Tuning a nanobody against a PTS EIIA domain

The target is a PTS EIIA type-4 domain-containing protein from the Terrabacteria group. The site considered here spans several helices and nearby loops, mixing hydrophobic side chains with polar and acidic ones.

Target sequence: MKNMVLVTHADFARGILTSLDLVLGQVGHVDYVSITAKETIPEIASMIEEKVTGFGGTDPTVVLTDIAGGSTTQAAMQLLGNRRKVYLVTGLNLGLLLEIALLPLGEGEDADKGMLRMAIENSRASMYLVNDLVESQTDTDAPGDLGEL

Starting nanobody: EVQLVESGGGVVQPGGSLRLSCAASGFTSRFSYDYWYRQAAGIERELIAAISMRGITVYVDSVKGRFTISRDNSENTMYLQMNSLRAEDTGLYYCARSSVAHSGFKLLVSEPSWGQGTLVTVSS

Predicted structure:
């Protein structure tokens, strides 16, 4: 089992969770932090820590941030180290969120990181120029390459 | 519903090899993750390897370089090639699958489907 905390600028987290709910139904153990221009890095980190500890238990938490170089990620990095089983993934999008939602984390740190890397690569592979796929239909060599969700 | 059947377990000497198979039947999605777990006596089941539909693989440190997970999407079958087997690899091996399925408008993430397990014994 795992928990997830989305950390984004403005209402992106709230919005993407409505899409997650539509696609997967209600997904338990998910919370979010929305920031504006007003919060400092320590304040954002405290908000994230409050959400993570609010889940209770010993299950790992995946913190997903929107922008790799942004304040969301900088703040979330402060939870690494002595925090119990917090993983930080950046570049949040719906495809990434769906892949991570599928993962059975809690199998140990090395296995969990491996599965997160796998989900990241799968989500990246699901981004493509659809025009290329349509043109390649004349080549007859695309079994299972259509992105059904 | 997906049904999974493991095969290929047996008794092997240390340093030997076995190849496990996991045949899937029933509904499947183009987006799935397949897993091998093992369970030694008196220990919780542990993940040992995972593979995506696109062939991206994950291994825990204890099996890296010795085990290879693969899948044949056309036969809906997953494999675990186990080389350089050690006594501590003894256990019941399970395959599992998580996937996204359509239910009308919605995509559904189901609980993982599990096989019954196949026994691997590594002994002199």
């Amino acid at each position: 089992m795992k928990n997830m905390v989305l950390v984004t600028h403005a209402d992106f987290a709230r919005g993407i969770l409505t899409s997650l709910d539509l696609v997967l139904g209600q997904v338990g153990h998910v919370d979010y932090v929305s920031i504006t221009a007003k919060e400092t890095i320590p304040e954002i980190a405290s908000m994230i820590e409050e959400k993570v500890t609010g889940f209770g238990g010993t299950d790992p938490t995946v913190v997903l941030t929107d922008i790799a170089g942004g304040s969301t990620t900088q703040a979330a990095m402060q939870l690494l180290g002595n925090r119990r089983k917090v993983y930080l993934v950046t570049g949040l999008n719906l495809g990434l969120l769906l892949e991570i939602a599928l993962l059975p984390l809690g199998e140990g740190e090395d296995a969990d990181k491996g599965m997160l890397r796998m989900a990241i690569e799968n989500s990246r592979a699901s981004m493509y120029l659809v025009n290329d796929l349509v043109e390649s239909q004349t080549d007859t060599d695309a079994p299972g390459d259509l992105g059904e969700l | 519903e997906v049904q999974l059947v493991e095969s290929g377990g047996g008794v092997v000497q240390p340093g030997g090899s076995l190849r496990l198979s996991c045949a899937a039947s029933g509904f499947t999605s183009r987006f799935s993750y397949d897993y091998w777990y093992r369970q030694a006596a008196g220990i919780e089941r542990e993940l040992i390897a995972a593979i995506s539909m696109r062939g991206i693989t994950v291994y825990v440190d204890s099996v890296k370089g010795r085990f290879t997970i693969s899948r044949d999407n056309s036969e809906n079958t997953m494999y675990l090639q186990m080389n350089s087997l050690r006594a501590e690899d003894t256990g019941l091996y399970y395959c599992a699958r998580s996937s996204v399925a359509h239910s009308g408008f919605k995509l559904l993430v189901s609980e993982p489907s599990w096989g019954q397990g196949t026994l691997v014994t590594v002994s002199s």

All structures and effects on binding here are computed, not measured. Each design is built from, and compared with, the best so far, called the reference. Numbering is sequential along each chain and follows no antibody scheme.

What happens when CDR3 takes two mutations, phenylalanine 105 to tyrosine and leucine 107 to valine?

Prediction: The ranking is about the same, and the starting nanobody remains the reference. Tyr105 gives up the packing on target Leu22, while Val107 still touches target Val23 but loses the backbone hydrogen bond to it. A new contact between binder Val100 and target Leu24 may compensate.

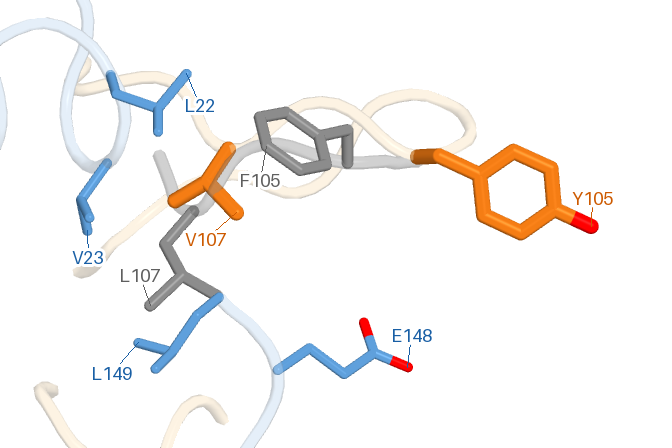
Phenylalanine 105 to tyrosine and leucine 107 to valine, with old side chains gray, new ones orange and target residues, including Leu22 and Val23, blue. These views use one predicted model apiece and draw its polar contacts as dashes; the text goes by what most predictions agree on, which may be fewer bonds.

What about valine 58 to threonine in CDR2, with histidine 102 to tryptophan in CDR3?

Prediction: Predicted affinity rises sharply, and this design becomes the reference. Val58 rested on target Gly114 and Met118. Threonine is similar in size but carries a hydroxyl, and it hydrogen bonds to the Gly114 backbone while touching Met115. Where His102 only grazed target Leu149, the larger Trp102 lies against both Val23 and Leu149. Either mutation, or both, could be responsible.

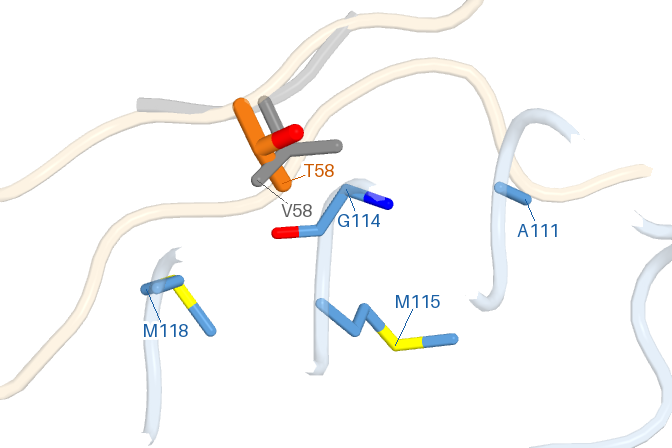
Valine 58 to threonine beside target Gly114, Met115 and Met118.

How does the nanobody fare with tyrosine 59 to arginine and lysine 106 to aspartate?

Prediction: It ranks lower, so neither is kept. Tyr59 brushed target Asp110, and Lys106 skimmed the stretch around target Asp21. Neither replacement holds a lasting contact, and binder Phe105 leaves target Leu22. Placing an aspartate near Asp21 may introduce repulsion.

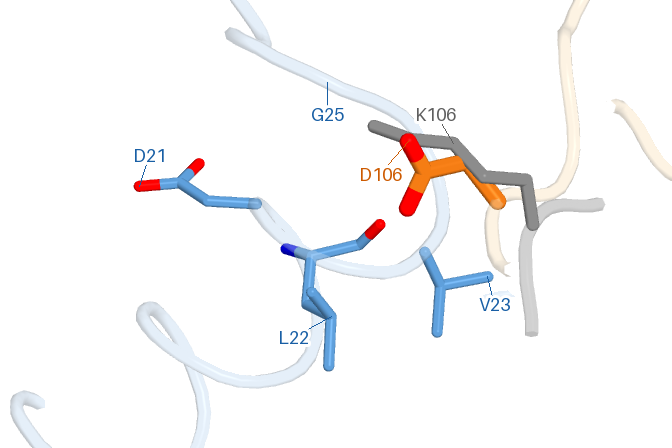
Lysine 106 to aspartate near target Asp21, Leu22 and Val23.

What does tryptophan 102 to valine do on its own?

Prediction: Computed affinity falls, and the binder keeps Trp102. The short valine reaches neither target Val23 nor Leu149, suggesting that this position needs size as well as hydrophobicity.

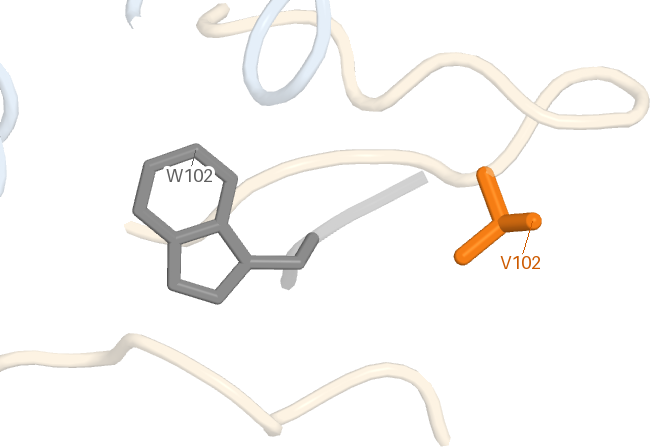
Tryptophan 102 to valine, with the old binder laid onto the new pose.

What follows from isoleucine 51 to leucine and leucine 107 to tyrosine?

Prediction: The pair is predicted to destabilize the complex greatly, and is dropped. Position 51 only grazes target Met118 either way. Tyr107 keeps leucine's backbone bond to target Val23 and its contact with Leu24, and adds packing against target Val23 and Leu102. These contacts do not explain the loss.

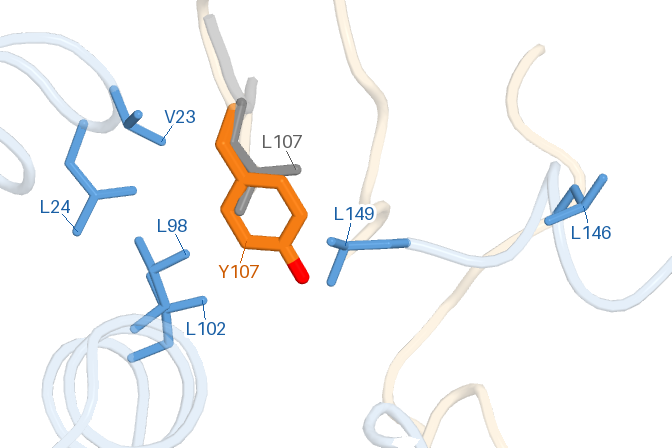
Leucine 107 to tyrosine among target Val23, Leu24 and Leu102.

What if a CDR2 charge is reversed, with arginine 54 to glutamate?

Prediction: The design ranks far lower, so Arg54 stays. Arginine lay along target Asn122, Ala125 and Ser126, whereas glutamate retains only Asn122. The target's nearby C-terminal tail is acidic, so charge repulsion probably compounds the lost packing.

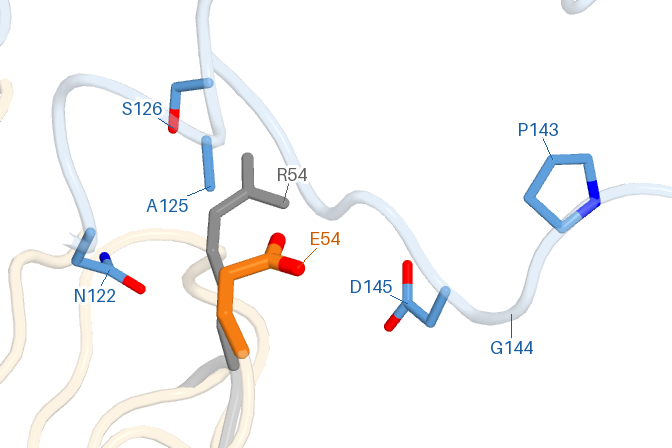
Arginine 54 to glutamate near target Asn122, Ala125, Ser126 and Asp145.

How about phenylalanine 31 to asparagine in CDR1 and serine 98 to arginine in CDR3?

Prediction: Modelled affinity rises, and both mutations enter the reference. Position 31 makes no persistent target contact before or after. Arg98 just reaches target Leu102, which serine did not, while binder Tyr33 loses its packing on target Met118. The contacts offer no clear reason for the gain.

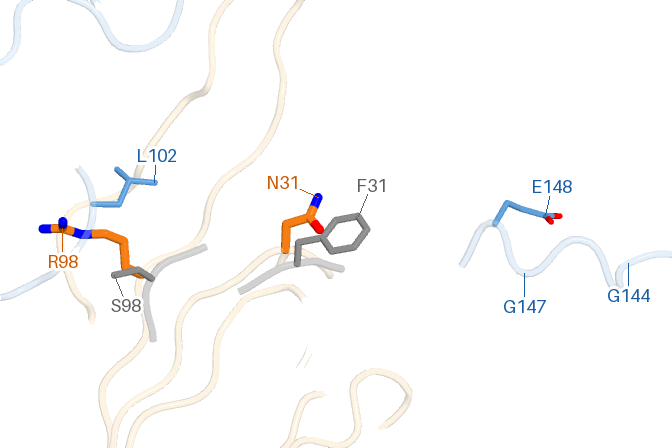
Phenylalanine 31 to asparagine and serine 98 to arginine, with target Leu102 and Glu148.

What comes of threonine 58 to tryptophan together with arginine 98 to glutamine?

Prediction: This design ranks lower and is set aside. Gln98 skims target Leu102 much as arginine did. Trp58 reaches target Ala111 but lacks threonine's hydrogen bond to Gly114. Nearby, binder Val60 comes away from target Asp110 and Ala111, and binder Asp61 loses its backbone bond to Asp110. The bulky ring may be displacing this stretch of framework.

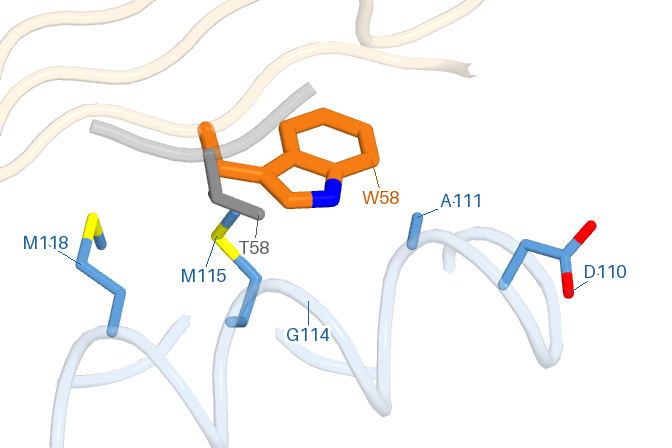
Threonine 58 to tryptophan beside target Asp110, Ala111 and Gly114.

Where do arginine 30 to glutamate and tyrosine 59 to phenylalanine lead?

Prediction: Expected affinity holds roughly level, and the reference is unchanged. Position 30 has no lasting contact with either charge, and Phe59 loses only a glancing touch on target Asp110. Binder Met53 picks up target Glu148. Both mutations seem peripheral enough to be tolerated.

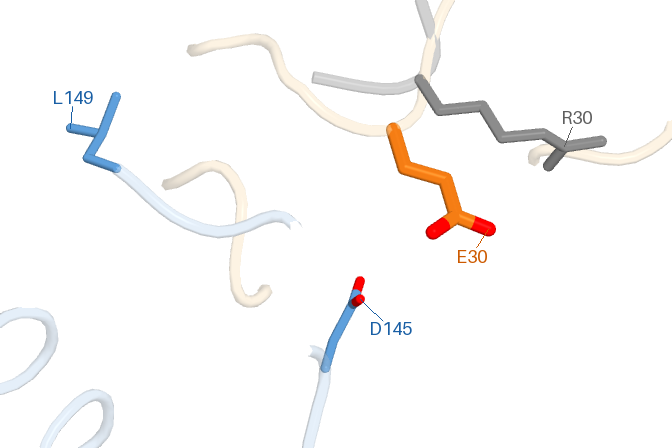
Arginine 30 to glutamate, with target Asp145 and Leu149.

What is the effect of tyrosine 35 to isoleucine with threonine 58 to tyrosine?

Prediction: Predicted affinity falls steeply, and both are discarded. Tyr35 sat against target Pro104, which isoleucine hardly reaches. Tyr58 trades the hydrogen bond to target Gly114 for one to the Asp110 backbone, and binder Val60 and Asp61 lose the same contacts as with Trp58. Bulk at 58 again looks disruptive, although position 35 may share the blame.

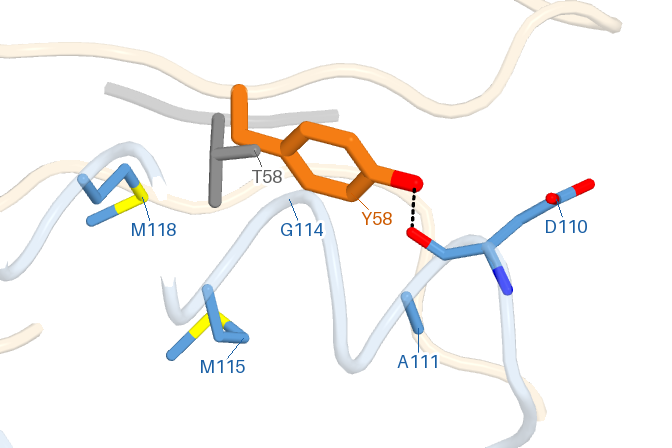
Threonine 58 to tyrosine beside target Asp110, Gly114 and Met118.

How does CDR2 respond to serine 52 to histidine and isoleucine 56 to arginine?

Prediction: The design ranks below the reference, which stands. His52 keeps serine's contacts with target Met118 and Asn122 and adds a hydrogen bond to Glu99. However, Arg56 lacks isoleucine's contact with Asn122, and binder Ala50 and Arg54 lose their packing on Met118 and Asn122, respectively. The larger side chains may unsettle a close fit.

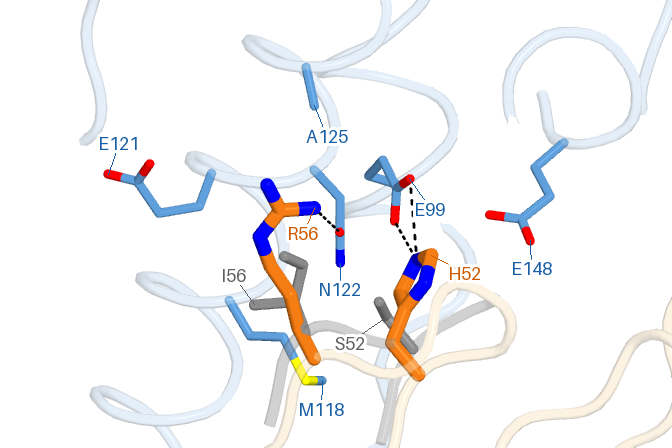
Serine 52 to histidine and isoleucine 56 to arginine, facing target Glu99, Met118 and Asn122.

And serine 52 to arginine alone?

Prediction: This mutation is predicted to destabilize the complex severely, so Ser52 stays. Serine sat against target Met118 and hydrogen bonded to Asn122. The variant cannot be placed reliably, leaving its contacts unknown, but arginine is plausibly too large for the space.

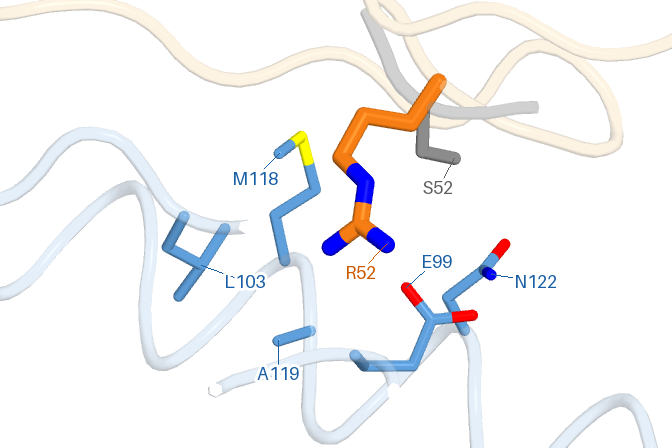
Serine 52 to arginine, laid onto the earlier design's pose near target Glu99, Met118 and Asn122.

What does valine 100 to tryptophan do in CDR3?

Prediction: It ranks higher and becomes the reference. Valine only brushed target Leu102, whereas tryptophan rests on both that residue and Leu149. The broad ring probably helps by covering more hydrophobic surface. Elsewhere, binder Tyr33 gains packing on target Leu103 and Met118, and binder Arg54 bonds to target Ser126, though binder Thr58 loses target Met115.

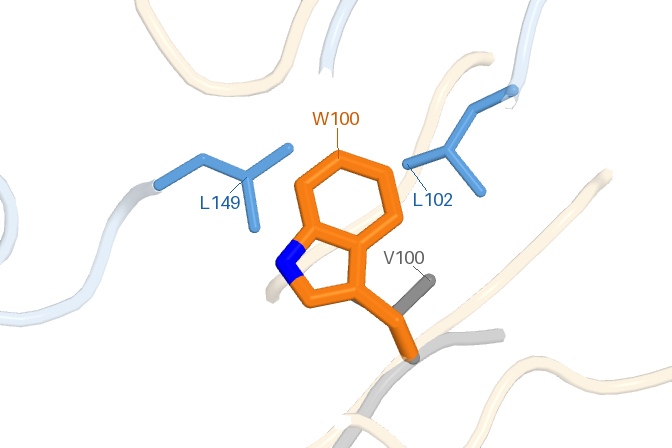
Valine 100 to tryptophan with target Leu102 and Leu149.

What happens with tyrosine 35 to phenylalanine and isoleucine 56 to histidine?

Prediction: Computed affinity falls, and neither is carried forward. Phe35 preserves the contact with target Pro104. Isoleucine covered target Met118, Glu121 and Asn122, but His56 keeps only Glu121, and binder Ser52 loses its hydrogen bond to Asn122. That points toward position 56, though no design tests it alone.

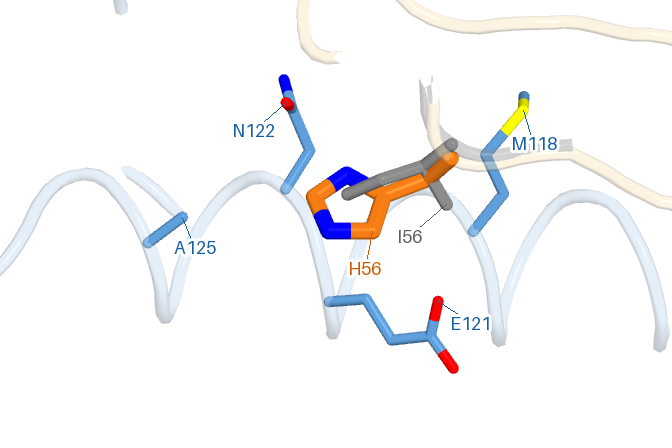
Isoleucine 56 to histidine beside target Met118, Glu121 and Asn122.

What about threonine 58 to tryptophan combined with tryptophan 100 to alanine?

Prediction: The design ranks far lower, leaving the reference in place. Ala100 loses hold of target Leu102 and Leu149. Trp58 again forfeits the bond to target Gly114, and binder Val60 parts from target Asp110 and Ala111. Both mutations probably contribute.

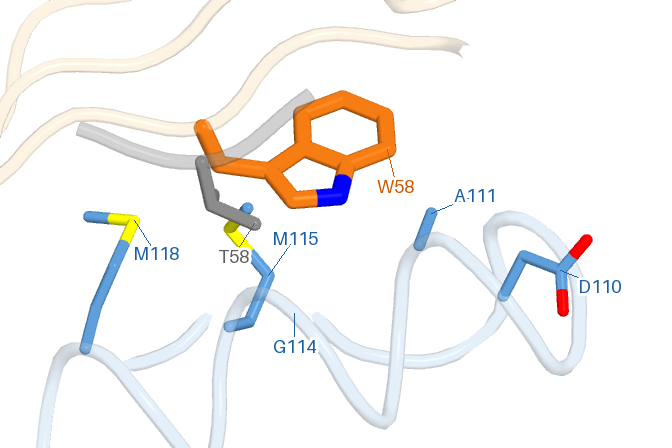
Threonine 58 to tryptophan with target Ala111, Gly114 and Met115.

The best design overall ranks far above the start and has a confidently predicted interface. It carries phenylalanine 31 to asparagine, valine 58 to threonine, serine 98 to arginine, valine 100 to tryptophan and histidine 102 to tryptophan.

Final nanobody: EVQLVESGGGVVQPGGSLRLSCAASGFTSRNSYDYWYRQAAGIERELIAAISMRGITTYVDSVKGRFTISRDNSENTMYLQMNSLRAEDTGLYYCARRSWAWSGFKLLVSEPSWGQGTLVTVSS

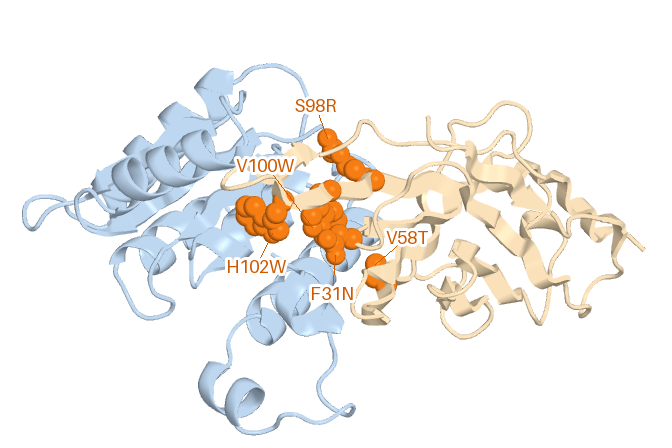
The final complex, with the target pale blue, the binder pale orange and side chains that differ from the start as orange spheres.

Against this target, the predictions favor large aromatic side chains at binder positions 100 and 102, reaching the hydrophobic surface of target Val23, Leu102 and Leu149. Single mutations support both tryptophans. In CDR2 they favor a small serine at 52 bonding to target Asn122, a long, positive arginine at 54 near the acidic tail and, less certainly, a hydrophobic isoleucine at 56 against Met118. Paired mutations also suggest a compact hydrogen bond donor at 58 for the target's Gly114 backbone, and a ring at 35 against target Pro104.

The predictions argue against a negative charge at 54, bulk at 52 or 58, and small side chains at 100 or 102. They also advise caution with extra contacts, since several designs here add packing or a hydrogen bond and still rank lower.